Interviewer: The target is the MO25-like protein At5g47540, or possibly one domain of it.

Target sequence: IRLLVWFQFFTEYNSKLLESSNYITRRQAVKLLADMLLDRSNSAVMTRYVSSRDNLRILMNLLRESSKSIQIEAFHVFKLFAANHNKPPDIVSILIANRSKLLRLFADFKTDKEDEQFEADKAQVIKEIAALEPKDIK

Starting binder sequence: DDDDDDDDDDEFFRRRRDPRYGGLPRKLLALFVDFASEISRLFRKYFDEEERAFFRRVIRRRIRRRSKGKRSFYDFFYVILYRFLFV

Predicted starting complex, target first:
Amino acid sequence: IRLLVWFQFFTEYNSKLLESSNYITRRQAVKLLADMLLDRSNSAVMTRYVSSRDNLRILMNLLRESSKSIQIEAFHVFKLFAANHNKPPDIVSILIANRSKLLRLFADFKTDKEDEQFEADKAQVIKEIAALEPKDIK
Amino acid sequence: DDDDDDDDDDEFFRRRRDPRYGGLPRKLLALFVDFASEISRLFRKYFDEEERAFFRRVIRRRIRRRSKGKRSFYDFFYVILYRFLFV
């Protein structure tokens, strides 16, 4: 089990790739990130990933980019934070502090035709963010 | 009405276009190569062979899947990345 190594990897991945000034770098980096975390054989890494406030802040910034490609891939990662039933208190606090911004962003978030699963995922994420309460912060 | 169906020979077997990446612009190819090299370096820095084998499997699964409804030059990134992970 090498969860500390994954943390160090993501720290460098964030700073060099996801926060790169180069659009192509950010686009491909968030796509690869989503594919790595959404593969079911990687659930322990995903659990650690969604416990980090630094990772959450990166994804929220990517959600605000004007590129639909980046927004869609960032959403696929962000939904893992929202779906985590055991959210750490600092994650809950950040989501609550940004709740209205996130809900407005998702309400305006348009996707291409035929992606009924994406719309269902978006609706579920909206529901989970809206239901967060201050008592969930400890 | 146009009969352009015979372009397959021109696309896949011809020498007058990008030979392996479906017409991918050379500038974009160079960017993908740079990024695949950096990602491969990060994988080697942080992960052992078993962990890197896992990533190769994930990348291979994505190569087998097509982008929904639309093909783009960005789909070739995983082909390029896969080759770097075997080096």
């Amino acid at each position: 089990i090498r969860l500390l190594v994954w943390f160090q990897f993501f720290t460098e991945y964030n700073s060099k790739l996801l926060e790169s000034s180069n659009y192509i770098t950010r686009r491909q980096a968030v796509k690869l990130l989503a594919d790595m975390l959404l593969d079911r054989s990687n659930s322990a890494v995903m659990t650690r990933y969604v416990s980090s406030r630094d990772n959450l802040r990166i994804l929220m910034n990517l959600l605000r980019e004007s590129s639909k490609s980046i927004q869609i891939e960032a959403f696929h990662v962000f939904k893992l934070f929202a779906a985590n039933h055991n959210k750490p208190p600092d994650i809950v606090s950040i989501l609550i502090a940004n709740r209205s911004k996130l809900l407005r962003l998702f309400a305006d978030f348009k996707t291409d035709k035929e992606d009924e699963q994406f719309e269902a995922d978006k609706a579920q994420v909206i529901k989970e963010i809206a239901a967060l309460e201050p008592k969930d912060i400890k | 009405d146009d009969d352009d169906d015979d372009d397959d020979d021109d696309e896949f077997f011809r020498r007058r276009r990008d030979p392996r990446y479906g017409g991918l612009p050379r500038k974009l190819l160079a960017l993908f190569v740079d990024f695949a090299s950096e990602i491969s370096r990060l994988f080697r820095k942080y992960f052992d062979e078993e962990e890197r084998a896992f990533f190769r499997r994930v990348i291979r699964r994505r190569i087998r899947r097509r982008s929904k409804g639309k093909r783009s030059f960005y789909d070739f990134f995983y082909v390029i990345l896969y080759r770097f992970l075997f080096v």

Designer: Every structure and outcome here is a computed prediction, with no experimental test behind it.

Interviewer: The first design changes binder leucine 42 to histidine and arginine 62 to histidine. What happens?

Designer: Predicted binding is reduced. In helix 3, His42 still lies against target Phe9 and Glu12 and adds a hydrogen bond to Glu12. In helix 4, His62 loses arginine's salt bridge to target Asp35, probably being too short and mostly uncharged. Binder Arg41 also loses its bridge to Glu12. Either change could be responsible.

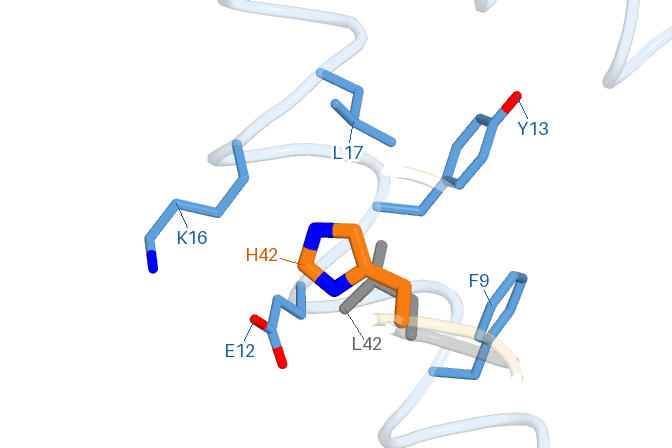
Leucine 42 to histidine, with the old side chain gray, the new one orange, and target residues including Phe9 and Glu12 blue. Dashes in these pictures mark polar contacts in a single prediction; the text follows the consensus of the predictions, so the two can differ.

Interviewer: What about phenylalanine 32 to glutamate with tyrosine 78 to isoleucine?

Designer: The calculation disfavors the pair. Binder Glu32 keeps the ring's contact with target Gln28 but loses Ile24. In helix 5, Tyr78 lies along target Lys31, Leu32 and Asp35, hydrogen bonding to the Lys31 backbone and to Asp35, whereas isoleucine makes no lasting contact. The binder shifts, perhaps because two aromatic supports go at once.

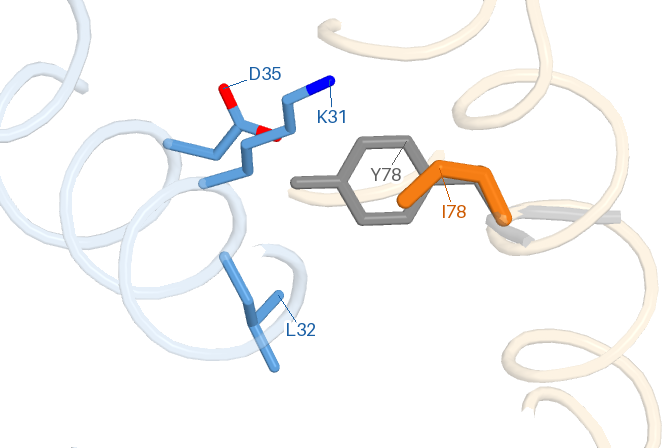
Tyrosine 78 to isoleucine, with target Lys31, Leu32 and Asp35.

Interviewer: And phenylalanine 54 to leucine with tyrosine 74 to phenylalanine?

Designer: Predicted binding is essentially unchanged. Binder Leu54 only grazes target Ser41 and Asn42, loop residues that the larger ring rests on. Binder Phe74 keeps target Arg27 and trades Ile24 for Gln28 and Lys31. Both changes may be mild, or they may cancel. The starting design remains the parent.

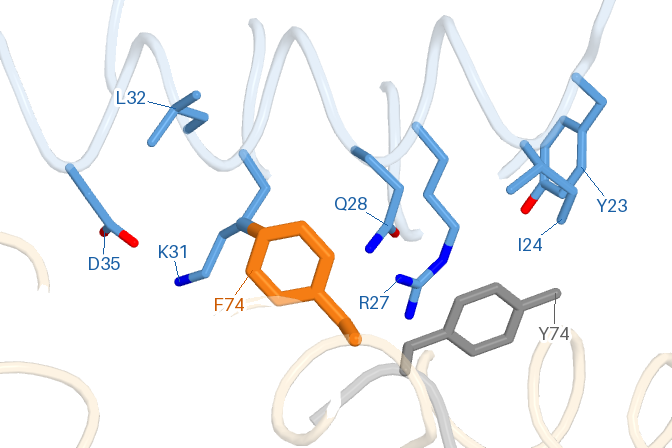
Tyrosine 74 to phenylalanine, with target residues including Ile24, Arg27, Gln28 and Lys31.

Interviewer: How does leucine 28 to tryptophan with phenylalanine 77 to arginine fare?

Designer: It is predicted to bind more weakly. Binder Trp28 touches target Ile24 as leucine does, finding no new partner for its bulk. Binder Arg77 keeps target Gln28 and adds a hydrogen bond to it, but brings positive charge close to target Arg27. That repulsion may contribute, as may packing lost by binder Phe32, Tyr74 and Tyr78.

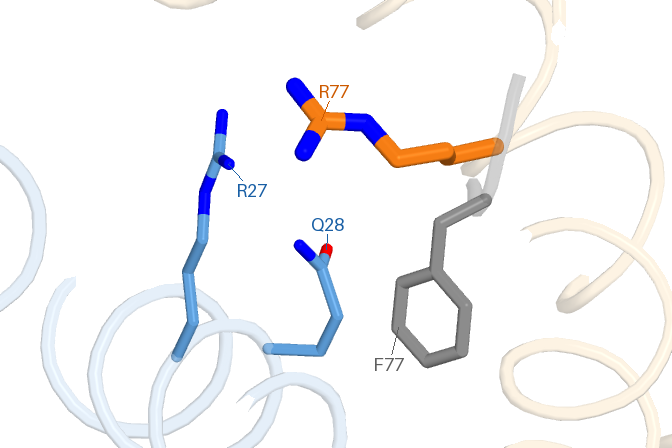
Phenylalanine 77 to arginine, with target Arg27 and Gln28.

Interviewer: Next is valine 58 to asparagine with arginine 62 to histidine.

Designer: This design is disfavored by the calculation. Binder Val58 sits against target Asp39, while asparagine only brushes that loop. Binder His62 again gives up the salt bridge to target Asp35. Helix 4 thus loosens at two neighboring turns, and I cannot separate their effects.

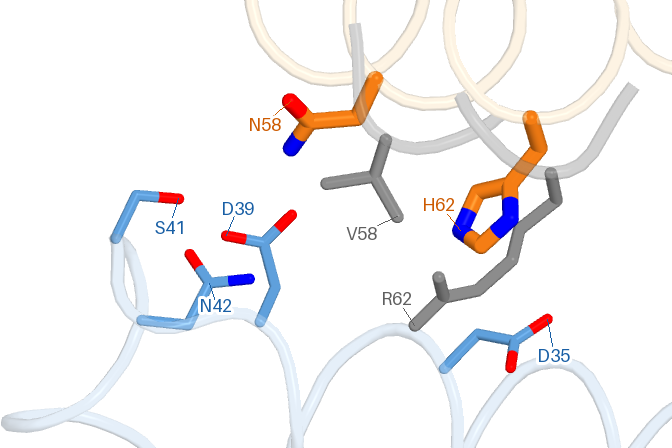
Valine 58 to asparagine and arginine 62 to histidine, with target Asp35, Asp39, Ser41 and Asn42.

Interviewer: What about phenylalanine 47 to valine and valine 58 to alanine?

Designer: Together they reduce predicted binding. Binder Phe47, in the loop after helix 3, covers target Val5, Trp6 and Phe9, and valine reaches only the last two. Binder Ala58 still touches target Asp39. Smaller side chains plausibly bury less surface, and a new salt bridge from binder Asp9 to target Arg27 does not appear to compensate.

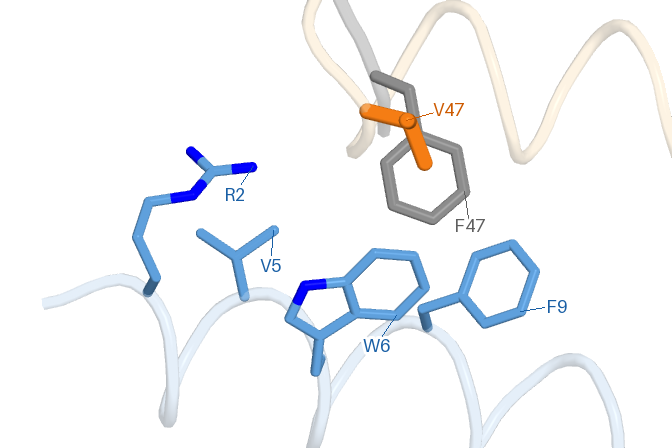
Phenylalanine 47 to valine, with target Arg2, Val5, Trp6 and Phe9.

Interviewer: And phenylalanine 35 to leucine?

Designer: Predicted binding is improved, and this design becomes the parent. In binder helix 3, the ring lies on target Ile24 and Thr25, while leucine lies on Thr25 and Gln28. Both are nonpolar, so I infer that the smaller, more flexible side chain fits this stretch of target helix more comfortably.

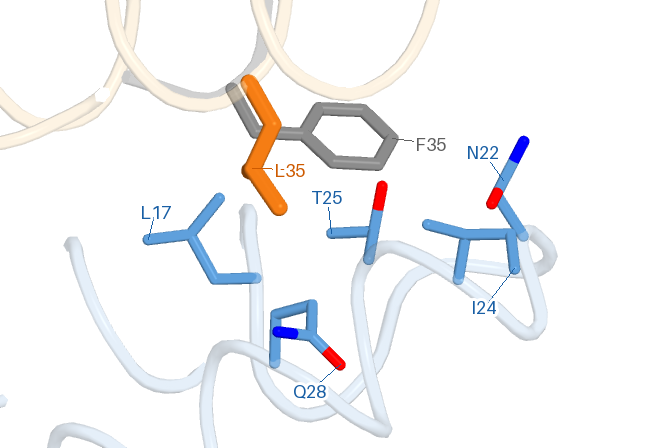
Phenylalanine 35 to leucine, with target residues including Ile24, Thr25 and Gln28.

Interviewer: What does valine 58 to isoleucine do?

Designer: The calculation shows no real preference. In this parent, binder Val58 touches target Asp35 and Asp39, and isoleucine touches only Asp39. An extra carbon seems to offer little beside these polar residues, so valine stays.

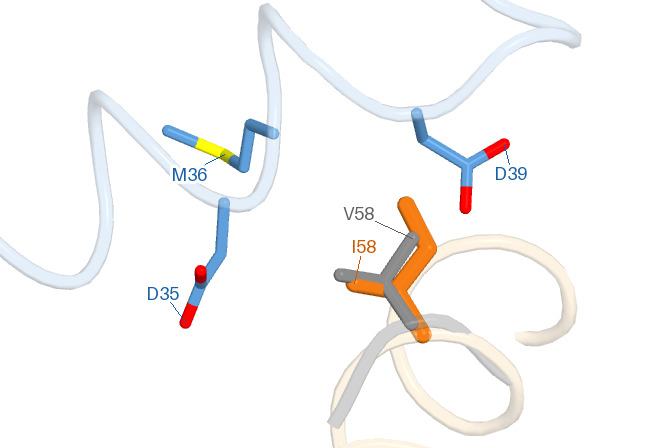
Valine 58 to isoleucine, with target Asp35, Met36 and Asp39.

Interviewer: And lysine 45 to asparagine?

Designer: Predicted binding is about the same. Binder Lys45 in helix 3 forms a salt bridge with target Glu12, whereas asparagine has no stable partner. The bridge apparently adds little, as is common for ion pairs exposed to water. The parent keeps lysine.

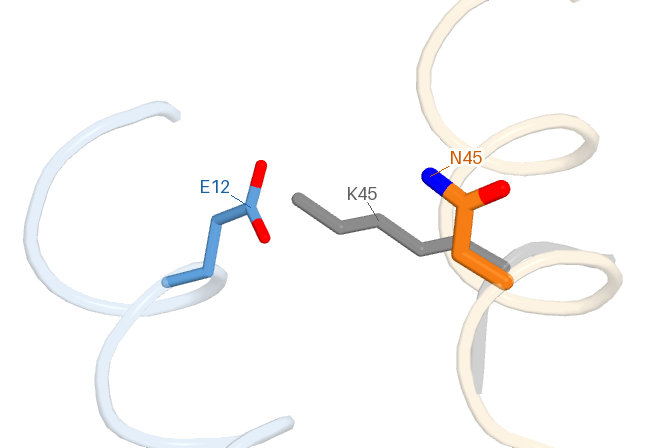
Lysine 45 to asparagine, with target Glu12.

Interviewer: How about leucine 31 to glutamate with phenylalanine 43 to isoleucine?

Designer: This design is predicted to bind more tightly, and both changes carry forward into the new parent. Binder Glu31 keeps leucine's contact with target Ile24 and adds a hydrogen bond to target Asn22. Binder Ile43 keeps target Phe9 but releases Met36. Meanwhile, binder Phe54 gains target Trp6 and Met36, and binder Arg57 hydrogen bonds to target Ser41. The smaller residue at 43 may let helix 4 settle closer, but neither change can be credited alone.

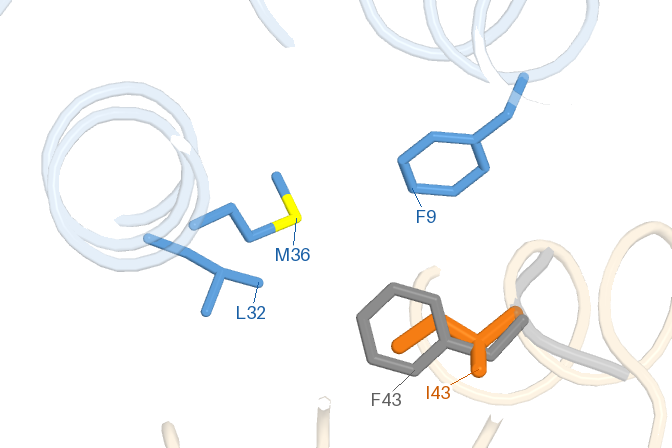
Phenylalanine 43 to isoleucine, with target Phe9, Leu32 and Met36.

Interviewer: What follows from phenylalanine 54 to isoleucine?

Designer: Predicted binding hardly moves. Binder Phe54 now spans target Trp6, Met36, Asp39 and Asn42, and isoleucine retains only Met36 and Asn42. Nearby, binder Phe55 picks up target Phe9 and binder Val58 picks up Met36, which may make up the difference. Phenylalanine stays.

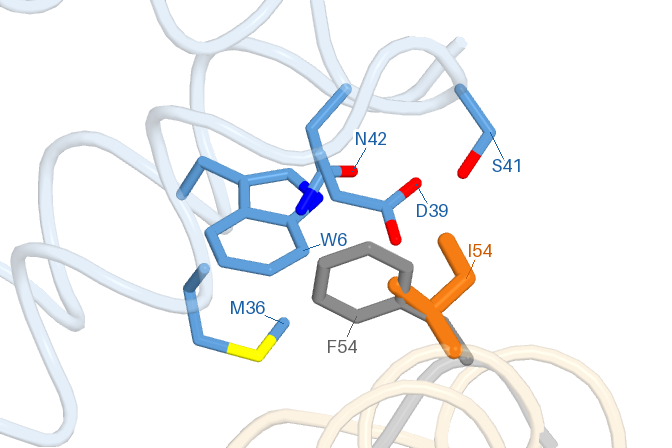
Phenylalanine 54 to isoleucine, with target residues including Trp6, Met36, Asp39 and Asn42.

Interviewer: Now take leucine 35 to asparagine with arginine 62 to histidine.

Designer: The calculation rates it level with the parent, so neither change is kept. Binder Asn35, similar in size to leucine, still fits against target Thr25 and Gln28 and hydrogen bonds to both. Binder His62 loses the salt bridge to target Asp35, but also removes a positive charge near target Lys31. The gains may balance the loss.

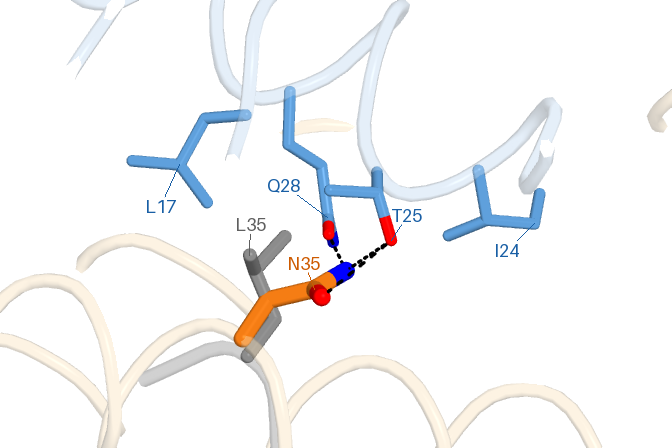
Leucine 35 to asparagine, with target Leu17, Ile24, Thr25 and Gln28.

Interviewer: And arginine 62 to isoleucine?

Designer: Predicted binding is reduced. Binder Ile62 touches target Asp35 but cannot pair with its charge, and binder Arg57 loses its hydrogen bond to target Ser41. This isolated change suggests that arginine is useful here, although the previous design shows that the prediction can hold up without its salt bridge.

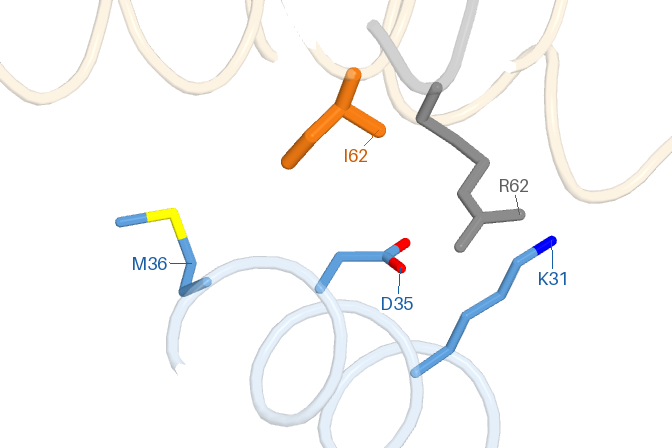
Arginine 62 to isoleucine, with target Lys31, Asp35 and Met36.

Interviewer: What about isoleucine 43 to arginine with valine 58 to lysine?

Designer: The pair is predicted to bind more weakly. Binder Lys58 gains a salt bridge to target Asp39, but binder Arg43 loses isoleucine's hold on target Phe9. Binder Phe47 and Phe54 also lose target Val5 and Trp6, respectively. Added charge probably unsettles this nonpolar patch, though the two changes are not separated.

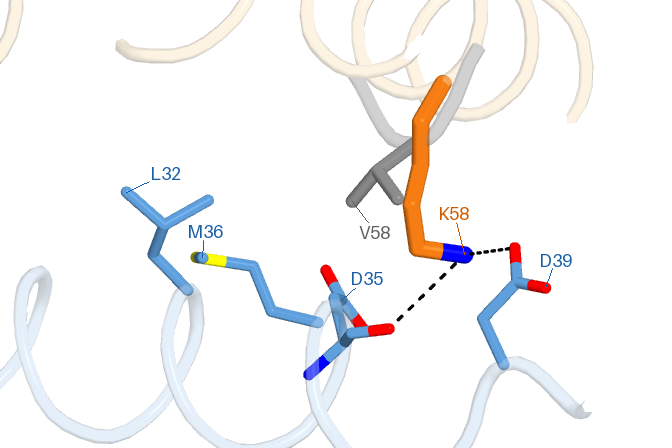
Valine 58 to lysine, with target Leu32, Asp35, Met36 and Asp39.

Interviewer: What does phenylalanine 55 to tyrosine do?

Designer: The calculation strongly disfavors it. In binder helix 4, either ring lies against target Trp6 and Met36, and the one notable loss is binder Ile43's contact with target Phe9. That hardly explains so large an effect. My inference is that the added hydroxyl crowds a nonpolar site or is buried without a partner.

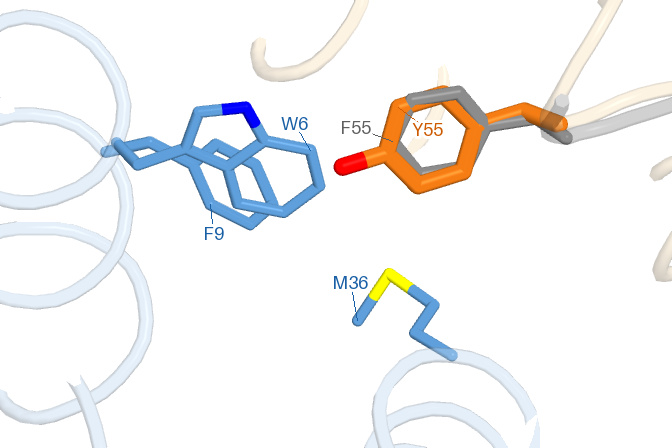
Phenylalanine 55 to tyrosine, with target Trp6, Phe9 and Met36.

Interviewer: And glutamate 38 to asparagine?

Designer: Predicted binding is effectively unchanged. Binder Glu38 in helix 3 only skims target Lys16 and Leu17, and asparagine makes no persistent contact. There seems little to lose at this fringe position, and glutamate stays.

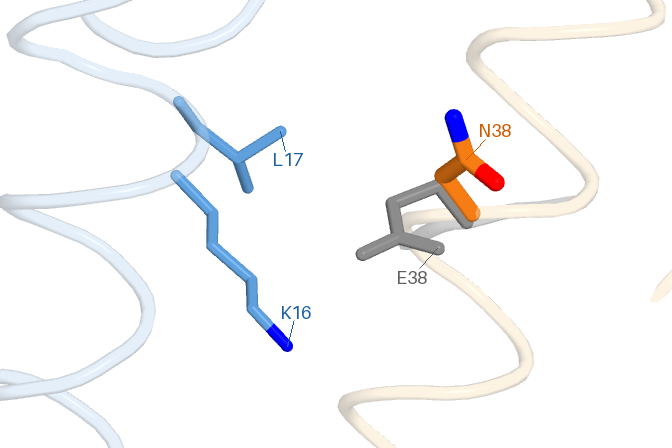
Glutamate 38 to asparagine, with target Lys16 and Leu17.

Interviewer: How does tyrosine 74 to glutamate compare?

Designer: It is neither favored nor disfavored by the calculation. Binder Tyr74 rests on target Arg27 and Gln28, with a backbone hydrogen bond to Gln28. Glutamate instead forms a salt bridge with Arg27 and touches target Lys31, while neighboring binder Asp75 loses its bridge to Lys31. It looks like an even trade, and tyrosine stays.

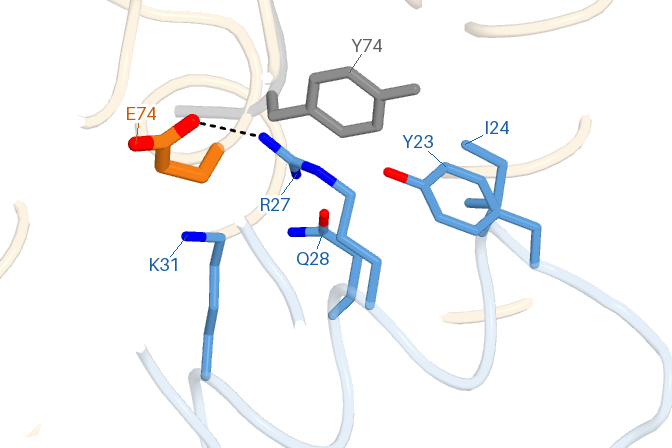
Tyrosine 74 to glutamate, with target residues including Arg27, Gln28 and Lys31.

Interviewer: What about valine 33 to isoleucine?

Designer: Predicted binding stays much the same. Neither side chain at this position in binder helix 3 holds a contact with the target, so the neutral result makes sense. The change is not kept.

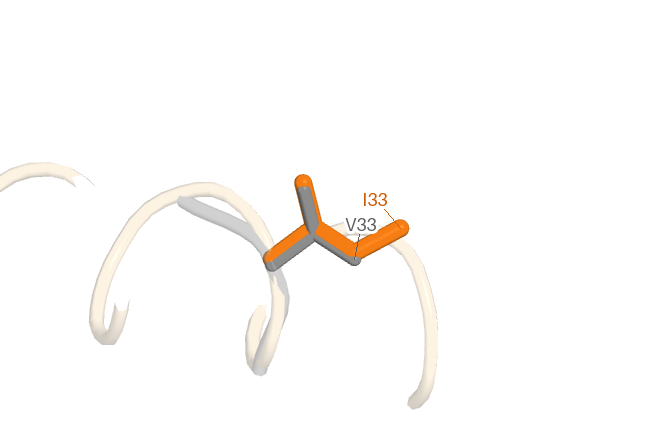
Valine 33 to isoleucine, with no target residue near enough to be drawn.

Interviewer: And leucine 42 to arginine with valine 58 to lysine?

Designer: Predicted binding is sharply reduced. Binder Leu42 nestles against target Phe9, Glu12 and Leu17, and arginine replaces all that with a salt bridge to Glu12. Binder Lys58 loses valine's contacts with target Asp35 and Asp39, and the binder changes position. Long, charged side chains seem poor substitutes for this compact packing, though either change could dominate.

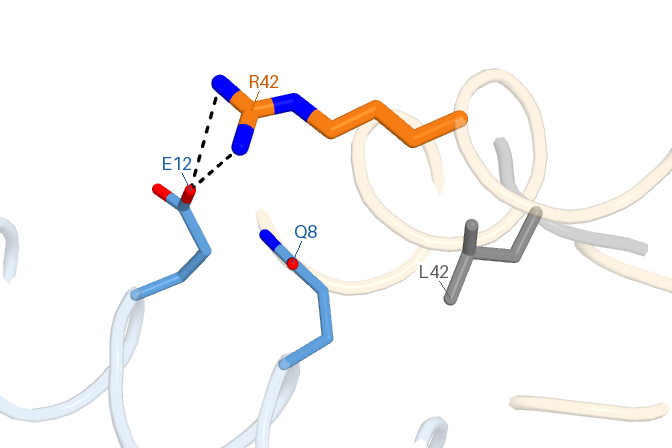
Leucine 42 to arginine, with the old binder laid onto the new pose and target Gln8 and Glu12 drawn.

Interviewer: Which design is best overall?

Designer: The one combining leucine 31 to glutamate, phenylalanine 35 to leucine and phenylalanine 43 to isoleucine. It is predicted to bind much more tightly than the starting design, and its interface is modelled with confidence.

Final binder sequence: DDDDDDDDDDEFFRRRRDPRYGGLPRKLLAEFVDLASEISRLIRKYFDEEERAFFRRVIRRRIRRRSKGKRSFYDFFYVILYRFLFV

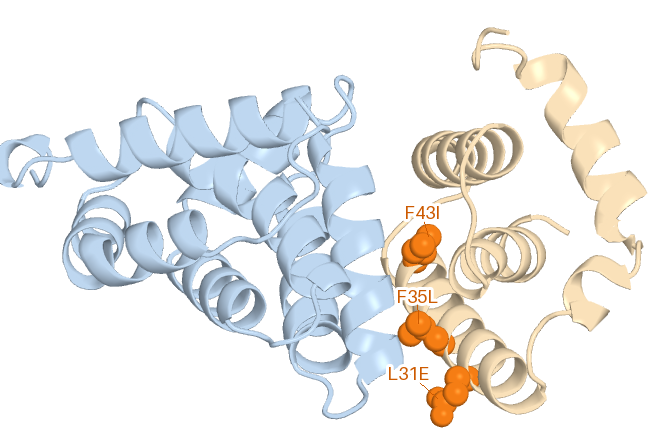
The whole final complex, with the target pale blue, the binder pale orange, and side chains that differ from the start as orange spheres.

Interviewer: What does this target want from a binder?

Designer: The predictions favor nonpolar coverage of target Val5, Trp6, Phe9, Leu17 and Met36. Binder Leu42, Ile43, Tyr46, Phe47, Phe54 and Phe55 supply it, with isoleucine tolerated at 54. Near target Asn22, Ile24, Thr25 and Gln28, they favor a medium-sized residue such as leucine at binder 35, and glutamate at 31, at least alongside Ile43.

Toward target Asp35 and Asp39, the favored design offers a small branched residue at binder 58, arginines at 57, 61 and 62, and the hydrogen-bonding ring of Tyr78. Binder positions 33, 38, 45 and 74 appear more forgiving.

The clearest thing to avoid is a hydroxyl on the ring at binder 55, followed by isoleucine in place of Arg62. On the weaker evidence of paired changes, the predictions also discourage positive charge at 42, 43, 58 or 77, and giving up the rings at 32, 47 or 78. Throughout, a new salt bridge does not by itself secure better predicted binding, especially when nonpolar packing is lost with it.